# Reviewing a minibinder against a Bacillota DUF1259 domain-containing protein

Target sequence: MTTICRGFLLESIKMNGTDIPPSMGVSQAINFQTEGQKAATTGDFVLTANKVNPVVRTLKEYGIAVTALRSHMLTETPRLFFMHFWAVDNPDKLAYGLRKALGLTNTIM

Starting binder, 79 residues: QIIKMSYKEVLDLLAALGASDDIDIKTMAASLYIFPGDDYNDDDEFEISPSKDKDSGSTIVNVSIKKNGKTRRAEFEFQ

Predicted complex (target, then binder):
Amino acid sequence: MTTICRGFLLESIKMNGTDIPPSMGVSQAINFQTEGQKAATTGDFVLTANKVNPVVRTLKEYGIAVTALRSHMLTETPRLFFMHFWAVDNPDKLAYGLRKALGLTNTIM
Amino acid sequence: QIIKMSYKEVLDLLAALGASDDIDIKTMAASLYIFPGDDYNDDDEFEISPSKDKDSGSTIVNVSIKKNGKTRRAEFEFQ
């Protein structure tokens, strides 16, 4: 069984002075899948630069691996980073850690 | 078509659609819990919008809640 929770960045994003609406692909997803007696989770956070370190610390505190970090675009304001994560663990623990990390962002799910 | 449900009713619906055992229920509960910033209670109403993915034949259940001026959404896909 799999589930997908989708979120969108609330902040306005400009590319070369042009506003980019959230519908044009600046979104994040958090997926859960049953894995034996645990849940597997993976997805992406969409983060401004100042959110990267706090989110990494929170994910690491809950045993959630940060598997990739990349910039979104070369010329954008604010600058965005996509952070990929993965873990297989107790679903309650994962949900608590991911909710805490989401609370550090400016995103609606 | 939009249907209103409590948190428990949402979880019971999702479990009925795709839960084989207790871990499936816990995984579904995890997906609802990650909505940032709010604890849900019996007074909170979720809006449910079922649909079908024509390409895969999967059942899609969209769940949303409006609370404290915020709307939160999750999508559940069942094979």

The binder's second helix lay across target Ile30, Phe32 and the helical face running from Pro91 to Leu102, while its fourth strand met the target backbone at Ile4. All structures and binding effects here were computed, so however plausible, they remain predictions. Each variant was compared with the reference, the best design up to that point.

## T27D, M28N, Y33D and I34Y

Binder Thr27 and Met28 had touched target Met1, while Tyr33 and Ile34 covered the patch around target Ala95. The modelled interaction became much weaker. No reliable pose emerged, perhaps because nonpolar surfaces now faced charged or polar groups.

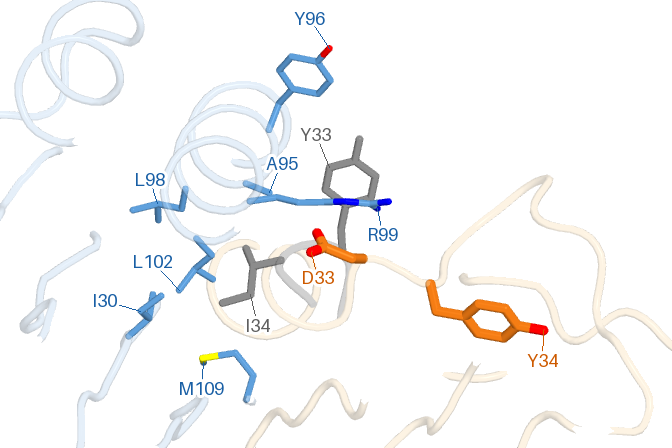
I34Y and Y33D overlaid on the earlier pose near target Ala95 and Leu98, with old side chains gray, new ones orange and target residues blue. Only one of the repeated predictions is pictured each time, with dashes for its possible hydrogen bonds; the description keeps to bonds found in a majority of the models.

## D24S, K26E and E77D

Binder Asp24 had hydrogen-bonded to target Thr34, Lys26 rested on target Pro91, and Glu77 grazed target Ile4. These swaps greatly weakened the modelled interaction and left the pose uncertain. Glu26 may have been repelled by nearby target Asp92.

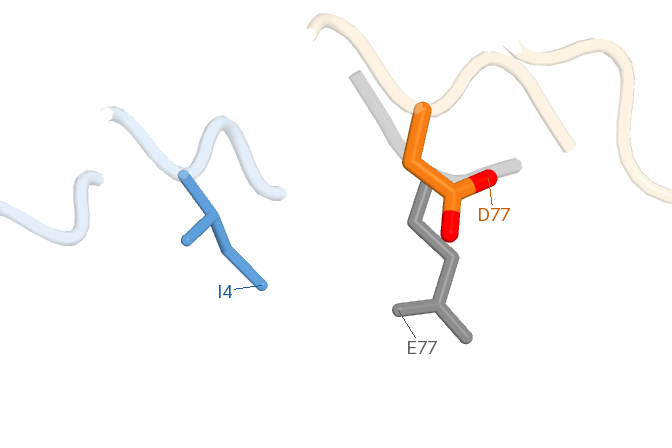
E77D beside target Ile4.

## A30R

Binder Ala30 had nestled against target Phe32 and Pro91. With this lone swap, the modelled interaction was far weaker. No convincing placement remained, suggesting that the space could not take a long, charged side chain.

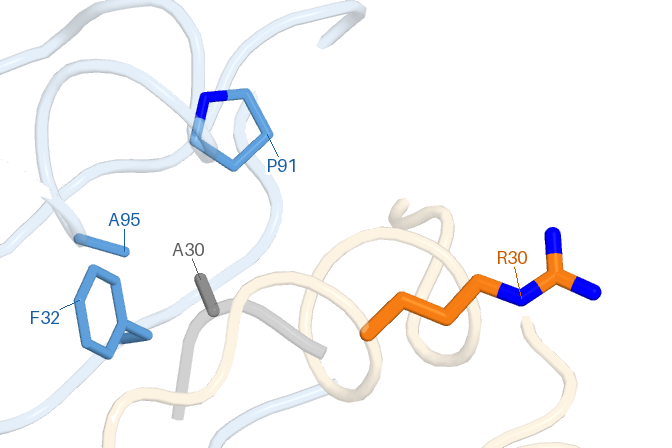
A30R overlaid on the earlier pose near target Phe32, Pro91 and Ala95.

## T71I

Binder Thr71 had only brushed target Ile108 and Met109. The modelled interaction stayed about the same, and the swap was dropped. Ile71 made a backbone hydrogen bond with target Leu10, which evidently brought no net gain.

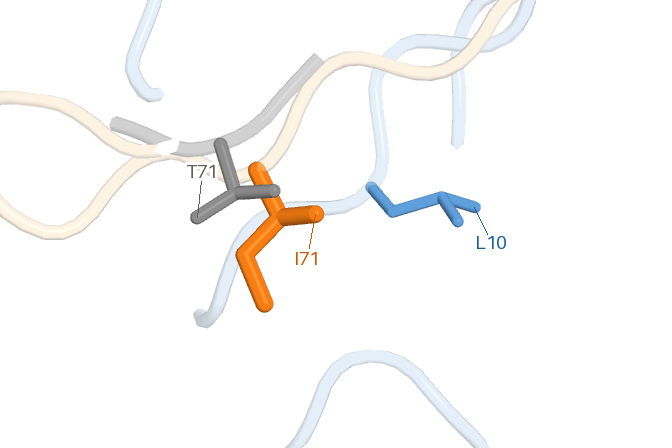
T71I near target Leu10, with the old binder overlaid on the new pose.

## K26G, Y33N and R73F

Binder Lys26 had contacted target Pro91, Tyr33 lay over target Ala95, Tyr96 and Arg99, and Arg73 skimmed target Arg6. A much weaker modelled interaction followed, without a dependable pose. Glycine may have loosened the helix while asparagine covered less of the target.

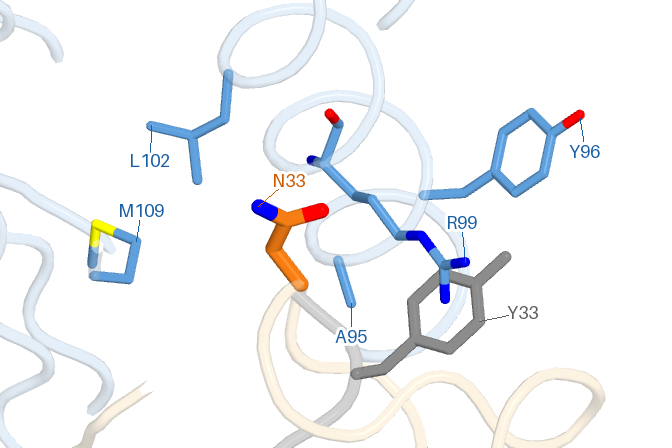
Y33N overlaid on the earlier pose near target Ala95, Tyr96 and Arg99.

## D24N, I34A and R73K

Binder Asp24 had touched target Met1 and Thr34, Ile34 filled the patch around target Ile30 and Leu98, and Arg73 scarcely reached target Arg6. The modelled interaction got stronger, making this the reference.

The pose shifted. Asn24 added hydrogen bonds to target Thr3, Lys73 paired its backbone with target Leu10, and binder Phe35 reached target Leu9. The smaller Ala34 may have let the helix reseat, although no swap was isolated.

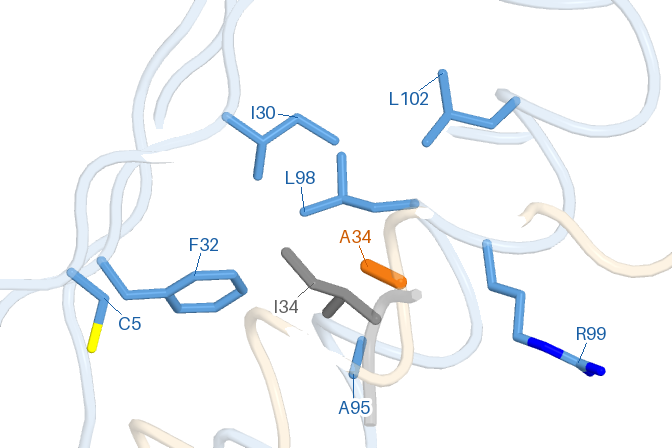
I34A among target Ile30, Phe32, Ala95 and Leu98.

## K73R

Binder Lys73 had met target Leu10 through the backbone. Restoring arginine strengthened the modelled interaction, and the reference now carried only D24N and I34A. Arg73 kept that bond and also lay against Leu10, a likely source of the gain.

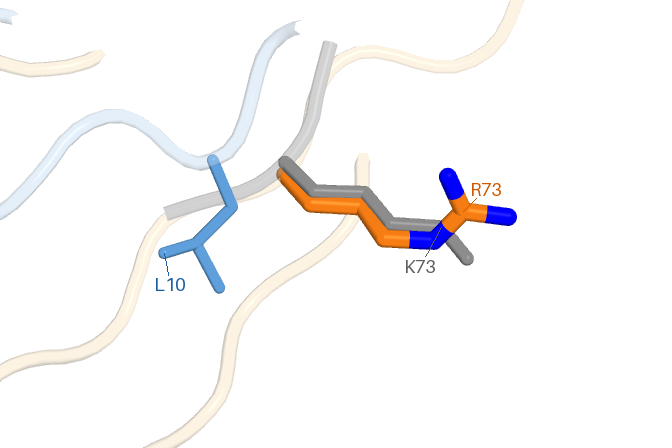
K73R beside target Leu10.

## Y33E, R72V and F78M

Binder Tyr33 had covered target Ala95 and Tyr96, Arg72 formed a salt bridge with target Glu11, and Phe78 touched target Cys5. The modelled interaction came out far weaker, with no settled pose. Removing two rings and a charge pair offered several possible causes.

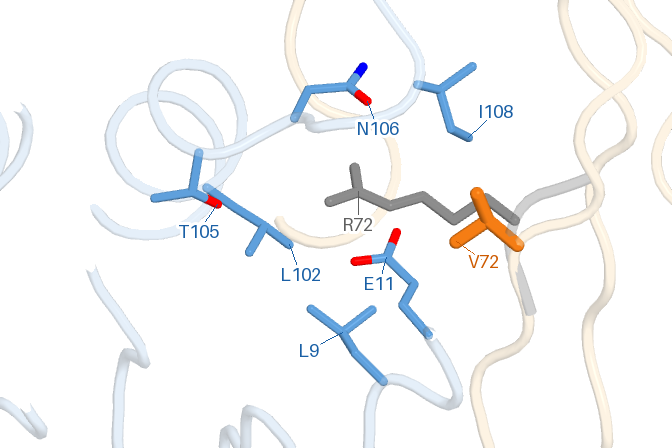
R72V overlaid on the earlier pose near target Leu9, Glu11 and Asn106.

## Y33Q, Y40E and F76Y

Binder Tyr33 had rested on the target helix, Tyr40 grazed target Asn106, and Phe76 covered target Gly7. Together the swaps made the modelled interaction much weaker. In a shifted pose, Tyr76 still met Gly7 and Glu40 had no steady partner. Gln33 kept only a hydrogen bond between backbone and target Arg99, pointing to lost ring packing.

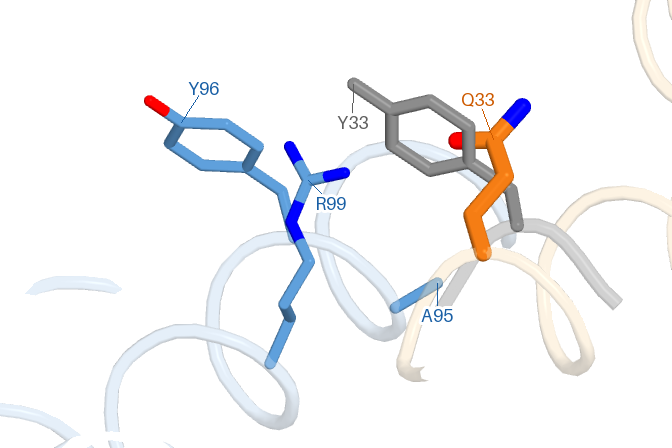
Y33Q facing target Ala95, Tyr96 and Arg99.

## Y33V, D38H, K67I and R73Q

Binder Tyr33 and Asp38 had both contacted target Arg99, Arg73 paired with target Leu10, and Lys67 had no regular partner. The modelled interaction weakened. Val33 and His38 largely lost Arg99, and Gln73 lost its backbone bond. Valine still touched target Ala95 and Tyr96, which perhaps limited the damage.

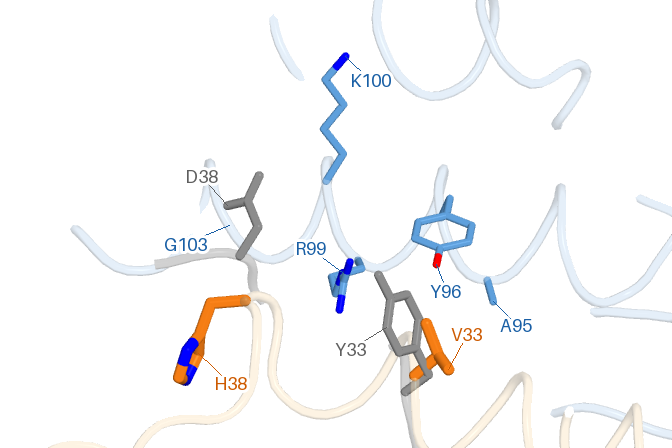
Y33V and D38H near target Ala95, Tyr96, Arg99 and Lys100.

## A30L, G37D and R72A

Binder Ala30 had faced target Phe32 and Pro91, the Gly37 backbone bonded to target Arg99, and Arg72 paired with target Glu11. Here the modelled interaction grew much weaker, and the binder could not be placed reliably. Crowding at position 30 and the missing salt bridge were both plausible causes.

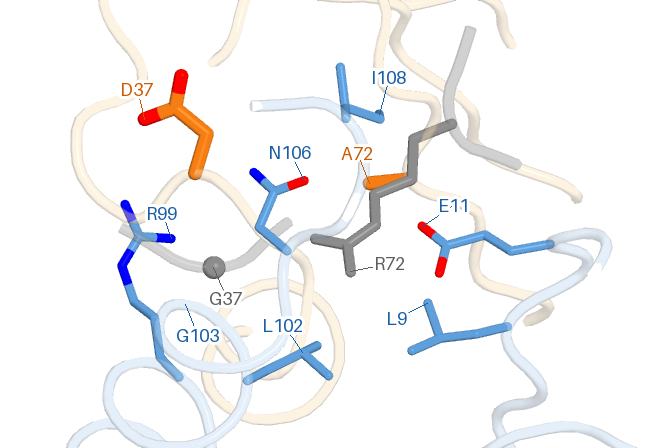
R72A and G37D overlaid on the earlier pose near target Glu11, Arg99 and Asn106.

## G37W

Binder Gly37 had offered its backbone to target Arg99. Tryptophan left the modelled interaction essentially unchanged and was not kept. It hardly touched Arg99, but binder Asp38 gained a salt bridge there, possibly offsetting the loss.

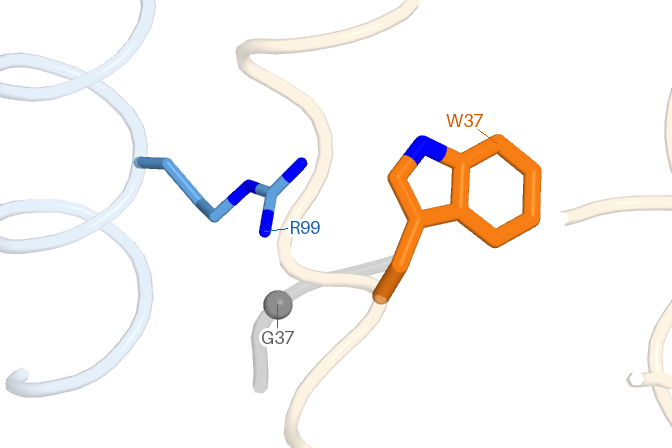
G37W near target Arg99, with the old binder overlaid on the new pose.

## Y7D, D39S and K70F

Binder Tyr7 had hydrogen-bonded to target Arg99 and Asp39 to target Asn106, while Lys70 had no lasting contact. The modelled interaction was considerably weaker, and the pose unresolved. Losing those polar links, or disturbing the binder's first helix, could have been responsible.

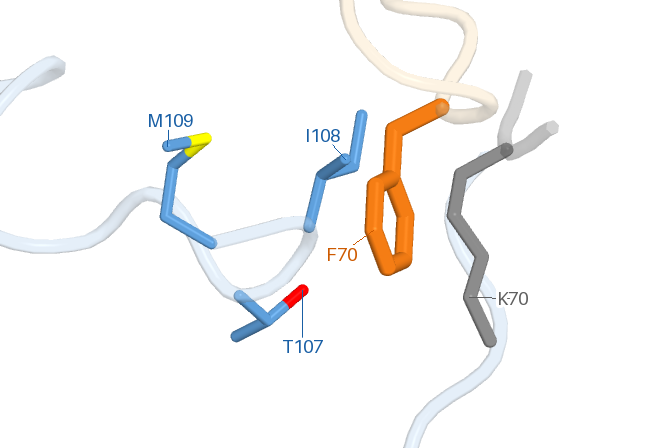
K70F overlaid on the earlier pose near target Thr107, Ile108 and Met109.

## K26S

Binder Lys26 had lain against target Pro91 and formed a salt bridge with target Asp92. This swap alone made the modelled interaction far weaker. No trustworthy pose remained, probably because serine offered neither the reach nor the positive charge.

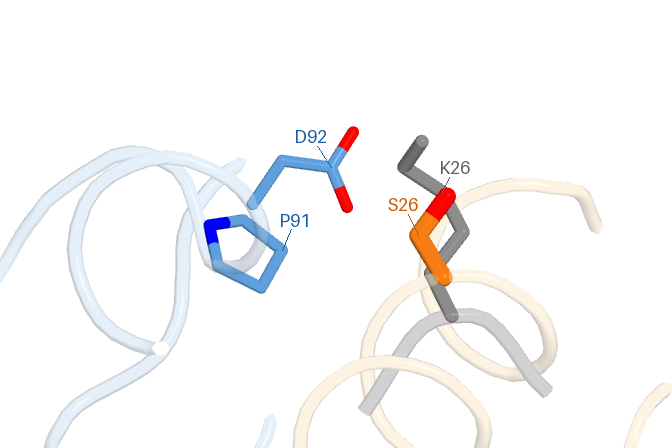
K26S beside target Pro91 and Asp92.

## T27H

Binder Thr27 had fitted against target Phe32 and Thr34. Histidine sharply weakened the modelled interaction. The placement became doubtful, as might be expected if its ring was too bulky for the gap.

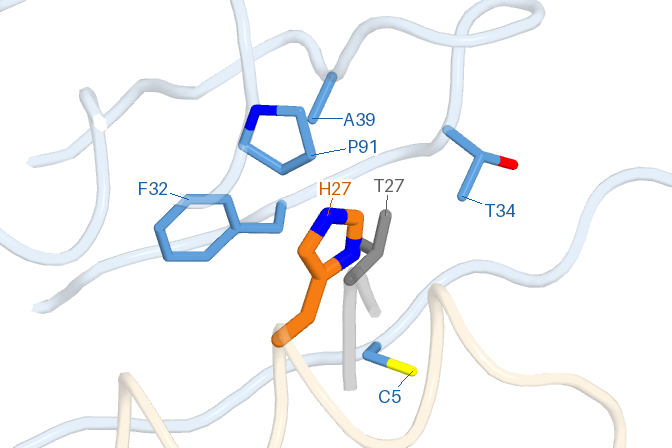
T27H among target Phe32, Thr34, Ala39 and Pro91.

## M28Y, A34F and Y40S

Binder Met28 had touched target Thr3 and Cys5, Ala34 sat loosely near target Leu98, and Tyr40 skimmed target Asn106. The result was a much weaker modelled interaction with no clear pose. The two new rings may have pushed the helix off the target.

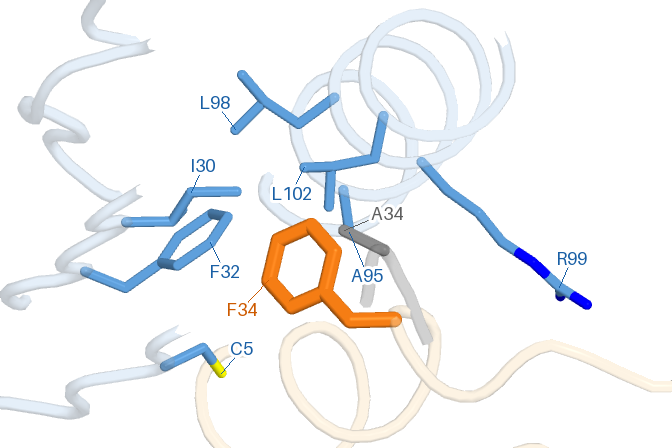
A34F among target Ile30, Phe32, Leu98 and Leu102.

## N41P, T59L, I65V and A74S

Binder Ala74 had rested on target Leu9, whereas Asn41, Thr59 and Ile65 had no steady target contact. The modelled interaction became stronger, and all four swaps entered the reference.

Ser74 only grazed the target and the others stayed clear, so their own contacts did not explain the gain. Binder Phe35 newly reached target Gly7, Phe8 and Ile30, suggesting an indirect adjustment of fit.

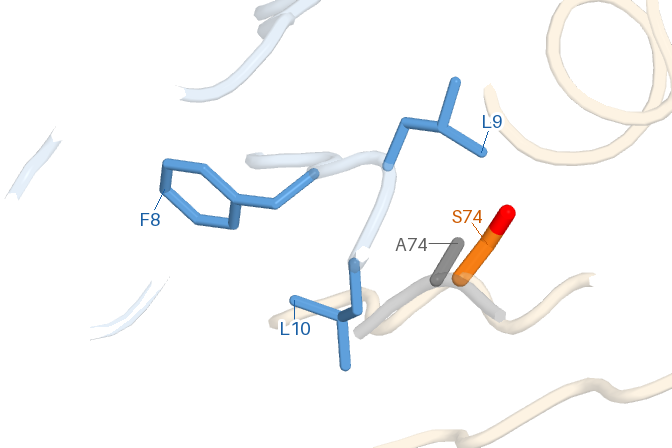
A74S beside target Phe8, Leu9 and Leu10.

## Y33F, G37A and F78W

Binder Tyr33 had covered the target helix, the Gly37 backbone now bonded to target Gly103 and Asn106, and Phe78 touched target Cys5. The modelled interaction turned far weaker. Phe33 preserved tyrosine's contacts, but Ala37 lost both bonds, and Trp78 and binder Met28 left Cys5. Those losses seemed the likelier causes.

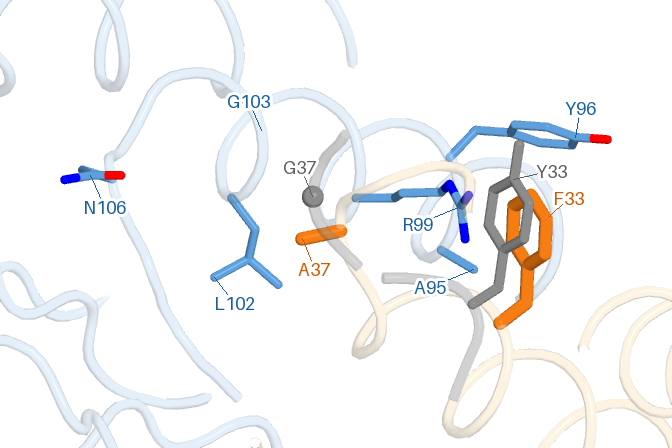
Y33F and G37A near target Tyr96, Arg99, Gly103 and Asn106.

## D21N, G37P and Q79N

Binder Asp21 had lacked a steady partner, Gly37 bonded to target Gly103 and Asn106, and Gln79 paired with target Ile4. These swaps left the modelled interaction much weaker. Asn21 stayed clear and Asn79 kept the pairing, but Pro37 lost glycine's bonds. Proline's rigidity and missing backbone NH probably suited this loop poorly.

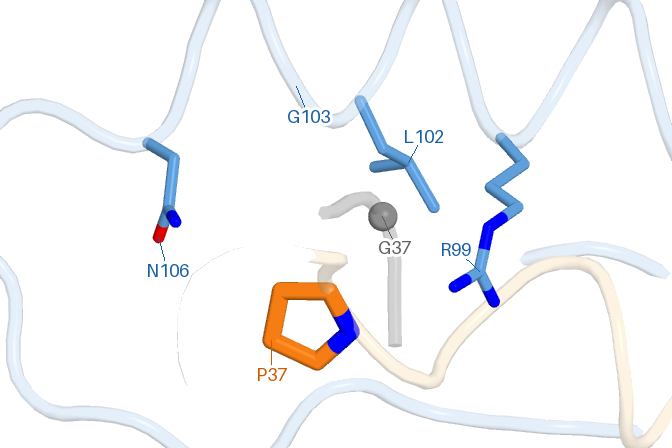
G37P near target Arg99, Gly103 and Asn106.

## What this target wants from a binder

The best design carried D24N, I34A, N41P, T59L, I65V and A74S. Its modelled interaction was far stronger than the starting design's, with a confidently predicted interface.

Final binder: QIIKMSYKEVLDLLAALGASDDINIKTMAASLYAFPGDDYPDDDEFEISPSKDKDSGSLIVNVSVKKNGKTRRSEFEFQ

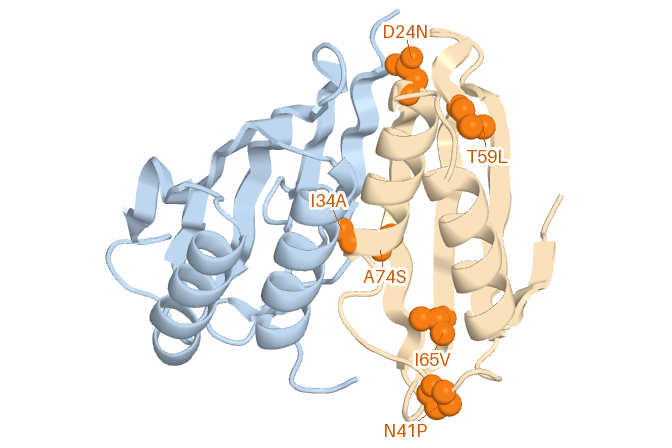
The whole final complex, target pale blue and binder pale orange, with side chains that differ from the start as orange spheres.

The predictions favored a closely seated helix. Single swaps supported a long, positive Lys26 facing target Asp92, and compact Thr27 and Ala30 near target Phe32 and Pro91. Combined swaps suggested Asn24 for bonding to target Thr3 and Thr34, an aromatic residue at 33 over target Ala95 and Tyr96, and a small one at 34. Beside it, binder Phe35 filled the nonpolar patch at target Leu9, Ile30 and Leu102.

They also favored backbone pairing of binder residues 73, 75, 77 and 79 with target Leu10, Phe8, Arg6 and Ile4. Arginine outperformed lysine at 73, while binder Arg72, Glu77 and Asp39 complemented the charges of target Glu11, Arg6 and Arg99.

The changes to avoid, by these predictions, were bulk at binder positions 27 and 30, loss of Lys26 and, less certainly, polar replacements for Tyr33. Gly37 looked worth keeping once its backbone engaged target Gly103 and Asn106, although an earlier reference had tolerated tryptophan there.